# Antibody substitutions against lumazine synthase

The target was 6,7-dimethyl-8-ribityllumazine synthase from Rhodospirillales.

Target sequence (residues cited without a prefix): MPKKSGVAIVVGSFHKNECETMLAAAAGAIKERGMKLRAVVRVPGSYEKPLATKRLLQRDDVDAVVVLGIIEHGETAHGRVMGQSVSDALVNMQLDFMKPIGIGIIGPEVFPTQIQPRLVGHAVAAVAAVEVMLTGAESPYEV

Starting Fv (heavy chain H: and light chain L:, each numbered sequentially): VH: QVQLVQSGAEVKKPGSSVKVSCKASGGTDTAYWIHWVRQAPGQGLEWIGRIYLKLGITNYNQKFKGRATITADKSTSTAYMELSSLRSEDTAVYYCARKHPLRISKDDYWGQGTLVTVSS VL: QIQLTQSPSSLSASVGDRVTITCSASSSDNDVYWYQQKPGKAPKAWIYYTDDLDSGVPSRFSGSGSGTDYTLTISSLQPEDFATYYCQQSRGSSYTFGGGTKVEIK

The predicted pose of the binder on its target:
Amino acid sequence: MPKKSGVAIVVGSFHKNECETMLAAAAGAIKERGMKLRAVVRVPGSYEKPLATKRLLQRDDVDAVVVLGIIEHGETAHGRVMGQSVSDALVNMQLDFMKPIGIGIIGPEVFPTQIQPRLVGHAVAAVAAVEVMLTGAESPYEV
Amino acid sequence: QVQLVQSGAEVKKPGSSVKVSCKASGGTDTAYWIHWVRQAPGQGLEWIGRIYLKLGITNYNQKFKGRATITADKSTSTAYMELSSLRSEDTAVYYCARKHPLRISKDDYWGQGTLVTVSS
Amino acid sequence: QIQLTQSPSSLSASVGDRVTITCSASSSDNDVYWYQQKPGKAPKAWIYYTDDLDSGVPSRFSGSGSGTDYTLTISSLQPEDFATYYCQQSRGSSYTFGGGTKVEIK
Repeated sequence: MPKKSGVAIVVGSFHKNECETMLAAAAGAIKERGMKLRAVVRVPGSYEKPLATKRLLQRDDVDAVVVLGIIEHGETAHGRVMGQSVSDALVNMQLDFMKPIGIGIIGPEVFPTQIQPRLVGHAVAAVAAVEVMLTGAESPYEV
Repeated sequence: QVQLVQSGAEVKKPGSSVKVSCKASGGTDTAYWIHWVRQAPGQGLEWIGRIYLKLGITNYNQKFKGRATITADKSTSTAYMELSSLRSEDTAVYYCARKHPLRISKDDYWGQGTLVTVSS
Repeated sequence: QIQLTQSPSSLSASVGDRVTITCSASSSDNDVYWYQQKPGKAPKAWIYYTDDLDSGVPSRFSGSGSGTDYTLTISSLQPEDFATYYCQQSRGSSYTFGGGTKVEIK
């Protein structure tokens, strides 16, 4: 596989400092794997991630999107509903555009103390998933 | 063995419109772009626009805004390009091309071309 | 909008010659694609992604470049290589072709 694949990042702004840590980790992982960072789109929250992602998937120079953010546990089920709705939209967009989306959203149902230890790992794992799916798209059964 | 078959040559008067068709066969999915590219006699390739067959998303070269309309019927895997307000400089061979949305997939198939002649 | 400038617009060469065609983009680090077209035929994809030859393209063809400057090279021209070559680049949702380089027999 050519390691020149273009990747865009969509990142939420809820828990801004933590999201910037995730962004830096994902951007670093993209570069380390030989892929090109084409765009970074910051959105207010998780409900905005699907539209931003759909716009990016239409670009020829974007082969994949990494989506980052945090959905915290709250007193009601609103975080769980948002997490399900956003995840369903992102999964369906992969099928619609035949392009991978690496999902690095921490939560739903995460408590504040659980956020810090998950930032780098989730971001890097989302990039790793994108790389695997791009490799399979080019030559899924060839050595 | 994807094949793109275009409609036949047309002779048109200035000021009229032409609609060229491009039917894809040899596959079952609709997750691909159909591009329209033209080539005037003795000239280079010029991109007109494209449509994503599955979702109907279109993009156009600004040069053709207001004159070109690209549509598709995904049930028949057929794309259409209509060019209005024809002028003599629109005389060209019009090609359709099928491209995978993921650039690294190397799918690139072209139709045979459709000659459109604009003359009084 | 990105402009692609191909040079030369035409050239005459003999069988066995080394031929180099250039394609310059007006900005930024994007890969280019190359197409071969013979008279009366549709273009054929030839080189993907700057340097990745399509299946069946002879090894005498090569592509290179980065940034704004890209080349297609034929190391030893053969009779079947006389054609017009186009570079092509996309950015976002827009496509642009270079003006073409016609390679003719001397």

Every structure and binding outcome described here was predicted by computation, and none was measured.

## The loops facing Asp60, Asp63 and Asp96

Round 1 changed H:Leu102 to Trp and L:Tyr95 to Ile, a pair predicted to be harmful. The leucine had rested against Asp63 and Leu134, whereas the indole lay along Met98, Lys99, Pro100 and Ala137 and hydrogen-bonded to the Met98 backbone. Isoleucine, lacking a hydroxyl, gave up the tyrosine's hydrogen bond to Asp60. Either that loss or the indole's bulk may have been responsible, and the starting design remained the incumbent.

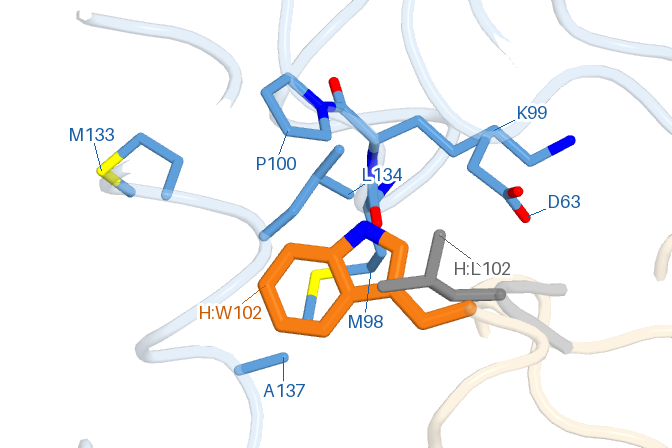
H:Leu102 to Trp, with the old side chain gray, the new one orange, and target residues including Asp63, Met98 and Leu134 blue. Throughout, dashed lines are the polar contacts of just the one model drawn; the text counts only contacts that most of the models share.

Round 2 combined H:Tyr52 to Arg, L:Ser90 to Tyr and L:Tyr95 to Lys, and was predicted to be severely harmful. H:Tyr52 had bonded to the Asp96 backbone and leaned on Phe97, while L:Tyr95 had bonded to Asp60, which L:Ser90 only grazed. The variant could not be placed reliably, perhaps because two patches were disturbed at once.

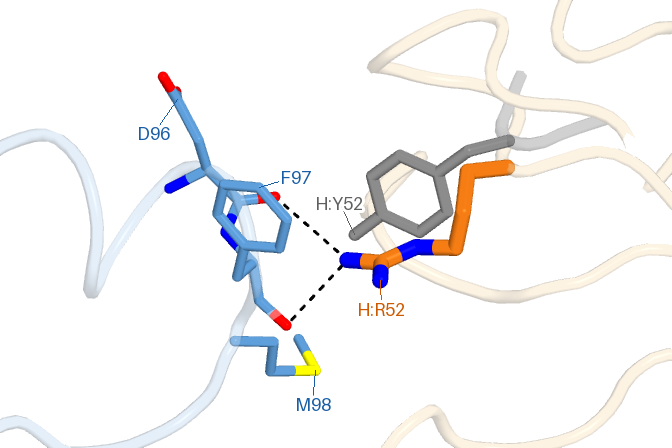
H:Tyr52 to Arg beside Asp96, Phe97 and Met98.

In round 3, H:Arg103 to Asp with L:Asn30 to Asp was predicted to do great harm. The arginine, although close to the like-charged Arg38, had formed a salt bridge with Asp63 and bonded to the Asp60 backbone, and the asparagine had bonded to Arg38. No trustworthy complex emerged, plausibly because a carboxylate at H:103 would repel both target aspartates.

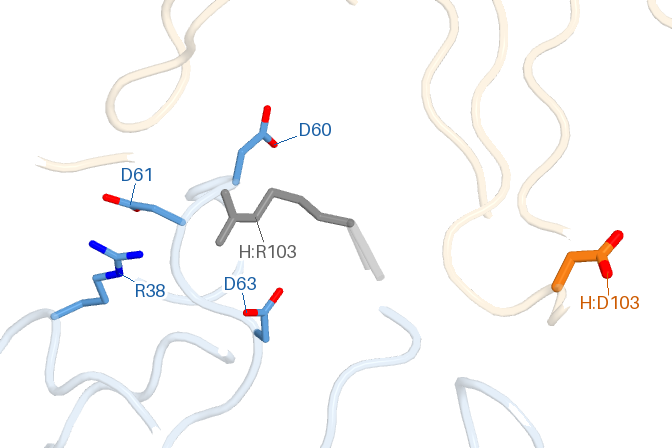
H:Arg103 to Asp, superimposed on the earlier design's pose, near Arg38, Asp60, Asp61 and Asp63.

H:Arg50 to Asp, H:Tyr52 to Leu and H:Arg103 to Lys made up round 4, predicted to be very harmful. H:Arg50 had paired with Asp60 and bonded to the Gln58 backbone, so reversing its charge was a likely cause. With no dependable binding mode, the milder lysine substitution could not be judged separately.

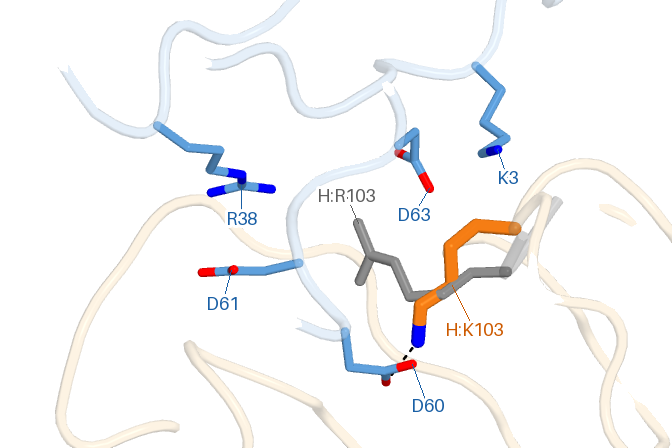
H:Arg103 to Lys among Lys3, Arg38, Asp60 and Asp63.

Round 5 tried H:Tyr52 to Glu and L:Ser90 to Lys, and the predicted harm was large. The new contacts could not be established, but glutamate would remove the ring from Phe97 and bring negative charge toward Asp96, probably a poor match on both counts.

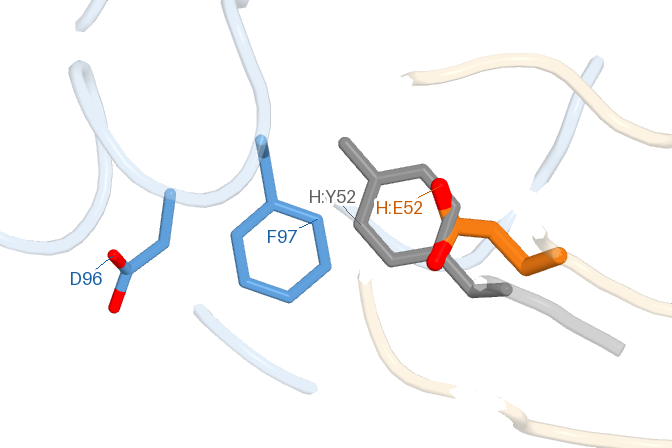
H:Tyr52 to Glu next to Asp96 and Phe97.

Changing H:Ile57 to Ser and H:Arg103 to Asn in round 6 was predicted to be strongly harmful. Isoleucine had covered Gln58 and Phe97, a job for which serine is small and polar, and neutral asparagine could not keep the Asp63 salt bridge. Either loss might explain why the antibody found no convincing position.

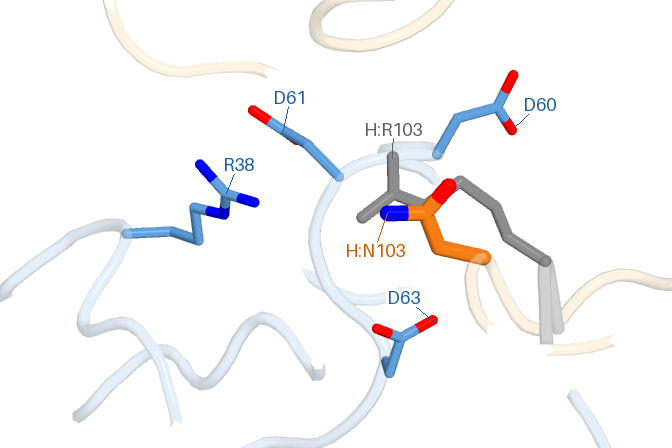
H:Arg103 to Asn with Arg38, Asp60, Asp61 and Asp63.

Round 7 brought H:Leu55 to Arg, L:Ser90 to Tyr and L:Gly92 to Tyr, together predicted to be highly harmful. Leucine had lain against Asp96 and Phe97, and glycine had made a backbone-to-backbone hydrogen bond with Asp60. The resulting geometry was uncertain, but two new rings may have crowded that close approach, and arginine may have suited Phe97 poorly.

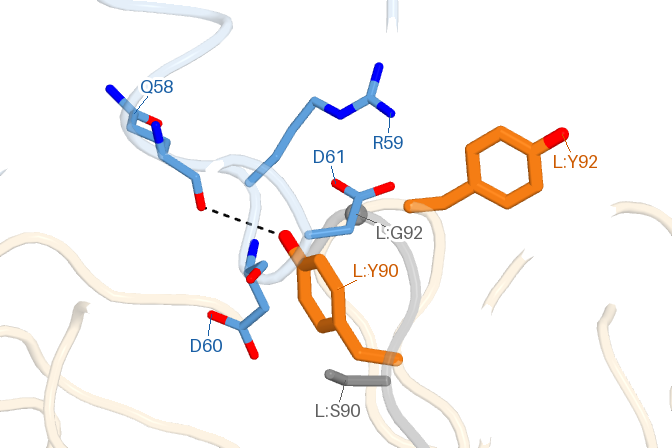
L:Ser90 to Tyr and L:Gly92 to Tyr along Gln58, Arg59, Asp60 and Asp61.

## Around Gln58

Round 8 introduced H:Asn59 to His, H:Leu102 to Asn and H:Lys106 to Arg, which were predicted to be helpful and became the incumbent. Histidine hydrogen-bonded to Gln58, where asparagine had made no lasting contact. H:Asn102 left Asp63 and Leu134 and only brushed Met98, while H:106 stayed free of the target.

Elsewhere, H:His100 settled against Met98, L:Ser90 bonded to Asp60 and L:Ser93 to the Gln58 backbone, although H:Arg103 let go of Asp60. The richer polar network plausibly drove the gain, but no single substitution could be credited.

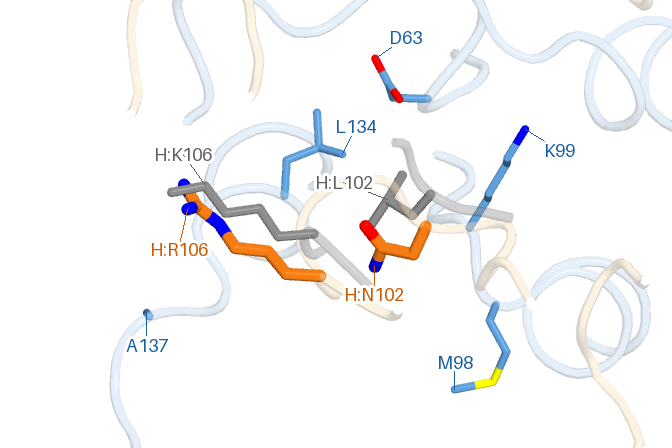
H:Leu102 to Asn and H:Lys106 to Arg, with Asp63, Met98, Lys99 and Leu134.

For round 9, H:Arg50 to Ser, H:Ile57 to Ser and L:Ser90 to Tyr were predicted to be severely harmful. The outgoing residues had between them held Gln58, Asp60 and Phe97. No reliable arrangement was found, presumably because the serines were too short to replace those contacts or the tyrosine too large to fit beside Asp60.

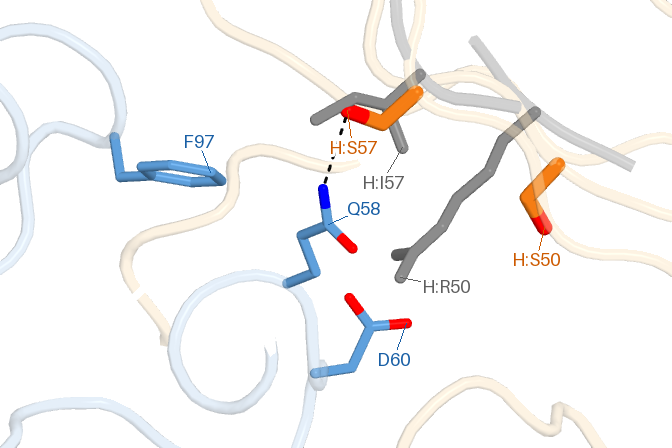
H:Ile57 to Ser and H:Arg50 to Ser opposite Gln58, Asp60 and Phe97.

Round 10, L:Ser93 to Thr and L:Ser94 to Thr, was predicted to help, and both were carried forward. L:Thr93 exchanged a hydrogen bond to the Gln58 backbone for packing against Gln58 and Arg59, and H:His59 also nestled against Gln58. Neither residue at L:94 steadily touched the target. The added methyl at L:93 may have improved the fit.

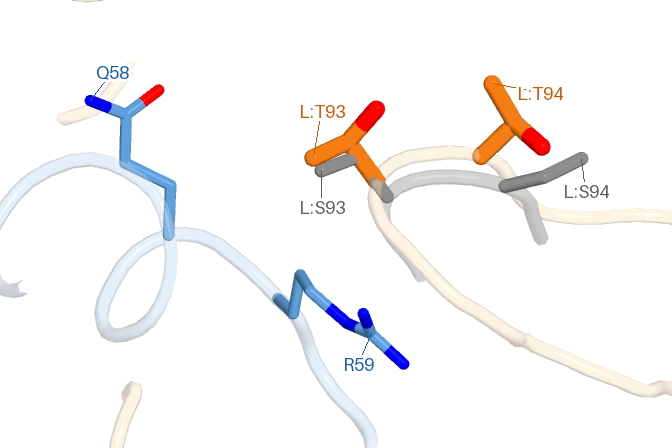
L:Ser93 to Thr and L:Ser94 to Thr near Gln58 and Arg59.

Round 11 took H:Arg50 to Lys, H:His59 to Leu and L:Asp31 to Glu, a set predicted to be very harmful. Lysine kept the Asp60 salt bridge but not the bond to the Gln58 backbone, and leucine scarcely reached Gln58. Glutamate met Lys4 and L:Asn30 engaged Arg38, while L:Tyr49 lost a backbone hydrogen bond with Lys4. The loosened hold on Gln58 suggested that charge alone at H:50 was insufficient.

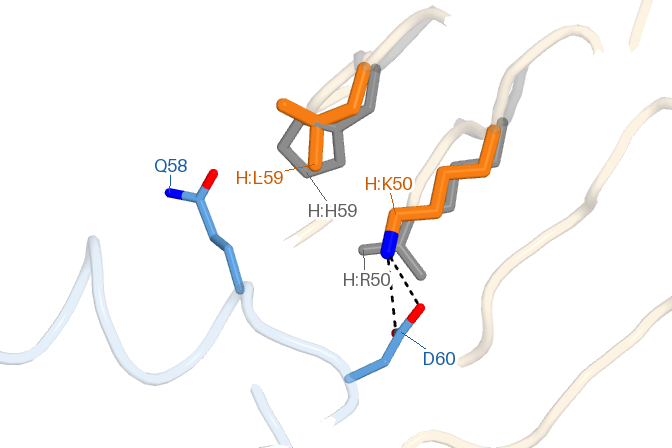
H:Arg50 to Lys and H:His59 to Leu facing Gln58 and Asp60.

## CDR-H3, CDR-L3 and the target's N-terminus

In round 12, H:Ile104 to Tyr, H:Arg106 to Val and L:Tyr95 to Gln were predicted to be harmless but no improvement, so the incumbent stayed. H:Tyr104 abandoned the isoleucine's contacts with Met1 and Leu134 and merely skimmed Ser5, and H:His100 left Met98. A new salt bridge from L:Asp52 to Lys4 may have compensated. H:106 had no steady contact to lose, and L:95 was by now marginal to Asp60 with either side chain.

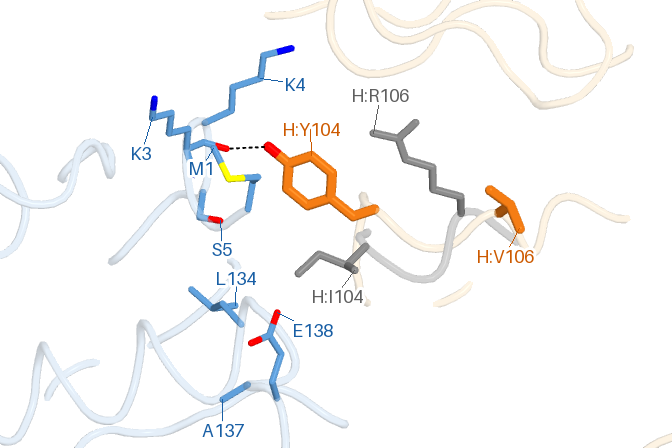
H:Ile104 to Tyr and H:Arg106 to Val, with Met1, Lys4, Ser5 and Leu134.

Round 13 changed H:Tyr52 to Pro, H:Arg106 to Glu and L:Tyr95 to His, and was predicted to be strongly harmful. No credible complex formed. Since the latter two positions had just tolerated other residues, suspicion fell on proline, which removed the ring lying against Asp96 and Phe97 and could have distorted CDR-H2.

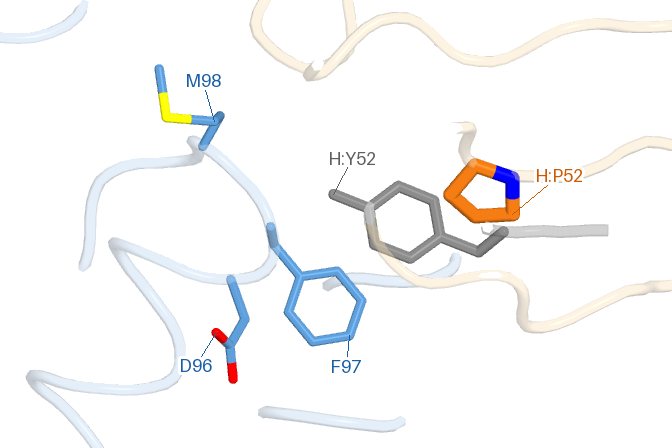
H:Tyr52 to Pro beside Asp96, Phe97 and Met98.

H:Arg103 to Thr, L:Ser90 to Thr and L:Arg91 to Glu followed in round 14 and were predicted to be harmful. The Asp63 salt bridge became a hydrogen bond, L:Thr90 touched Asp60 without bonding to it, and L:Glu91 lost the arginine's salt bridge to Asp61. Light-chain contacts also moved from Lys4 to Lys3, Lys36 and Arg38. Poorer pairing with the aspartates seemed the likeliest cause.

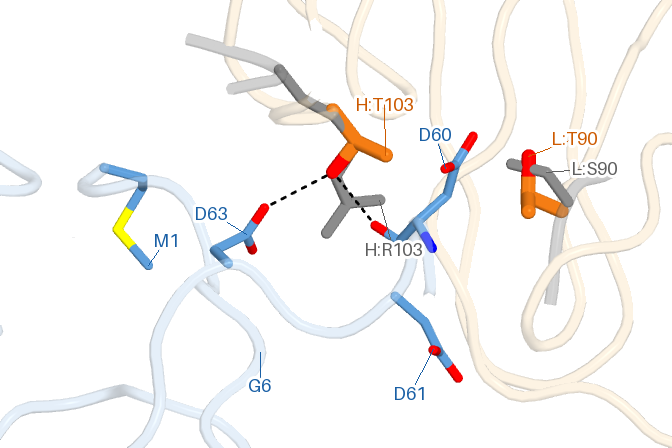
H:Arg103 to Thr and L:Ser90 to Thr around Asp60, Asp61 and Asp63.

Round 15 combined H:Lys54 to Thr, H:Pro101 to Tyr and L:Gly92 to Lys, with a harmful predicted effect. Threonine lost the salt bridge to Asp96, and tyrosine, like proline, made only glancing contact. L:Lys92 gave up backbone bonds to Asp60 and Asp61 and sat against the positive Arg59. The antibody shifted on the target, possibly because of these unfavorable charge changes.

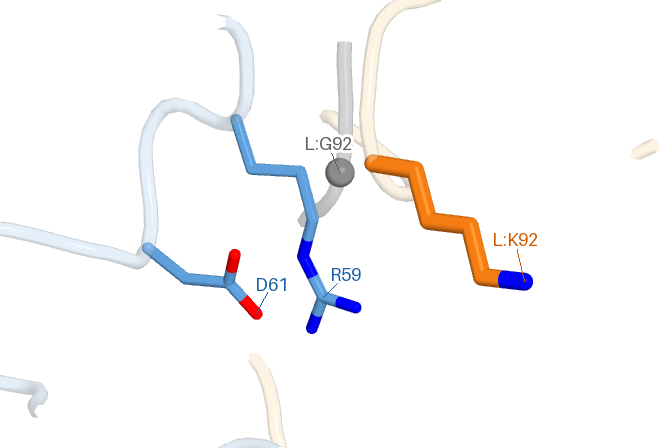
L:Gly92 to Lys with Arg59 and Asp61.

Round 16 changed H:His100 to Gly, H:Ile104 to Leu and L:Arg91 to Tyr, which were predicted to be helpful and were kept. Glycine lost contact with Met98, but H:Pro101 moved against that residue, and H:Asn102 bonded to its backbone and met Lys99. H:Leu104 lay on Met1 and Pro2 instead of Met1 and Leu134. L:Tyr91 surrendered the Asp61 salt bridge, yet neither L:91 nor H:103 now held a positive charge close to Arg38. Reduced repulsion and a resettled CDR-H3 may both have contributed.

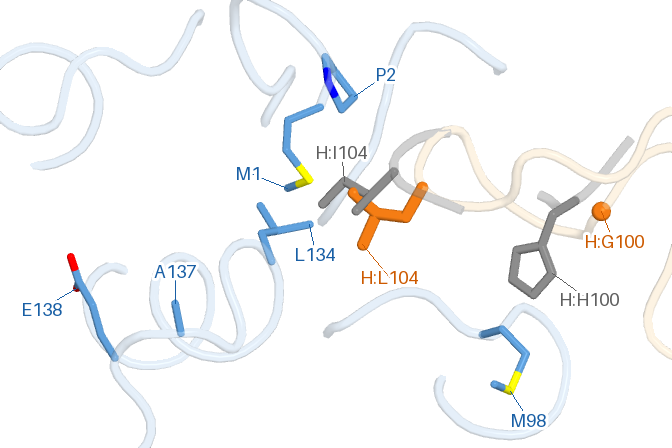
H:Ile104 to Leu and H:His100 to Gly, with Met1, Pro2, Met98 and Leu134.

## The whole interface

The best design carried the substitutions of rounds 8, 10 and 16. It was predicted to be far better than the start, with a confidently modelled interface.

Final sequence: VH: QVQLVQSGAEVKKPGSSVKVSCKASGGTDTAYWIHWVRQAPGQGLEWIGRIYLKLGITHYNQKFKGRATITADKSTSTAYMELSSLRSEDTAVYYCARKGPNRLSRDDYWGQGTLVTVSS VL: QIQLTQSPSSLSASVGDRVTITCSASSSDNDVYWYQQKPGKAPKAWIYYTDDLDSGVPSRFSGSGSGTDYTLTISSLQPEDFATYYCQQSYGTTYTFGGGTKVEIK

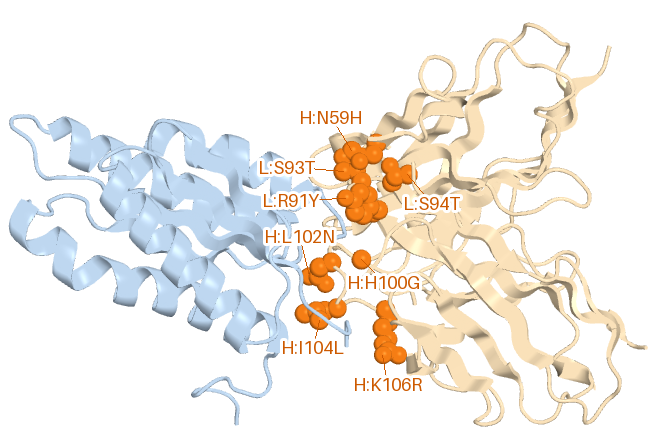
The final complex, with the target pale blue, the binder pale orange and side chains differing from the start as orange spheres.

The predictions favored positive side chains opposite the target's aspartates: H:Arg50 at Asp60, H:Lys54 at Asp96 and H:Arg103 at Asp63. They also favored aromatic H:Tyr52 against Asp96, aliphatic H:Leu55 and H:Ile57 over Phe97, and a hydrogen-bonding partner for Gln58 such as H:His59. Small L:Ser90 and L:Gly92 suited the approach to Asp60, with L:Thr93 packing alongside. H:Pro101 and H:Asn102 engaged Met98, hydrophobic H:Leu104 and L:Tyr49 covered Met1 and Pro2, and acidic L:Asp29 and L:Asp51 paired with Lys36 and Lys3.

The predictions disfavored designs that put acids opposite the aspartates, added bulk at L:90 or L:92, or replaced H:Arg50, H:Tyr52, H:Ile57 or H:Arg103. Positive charge beside Arg38 or Arg59 also appeared best avoided. Because every round changed several residues, each of these preferences remained an inference from combinations.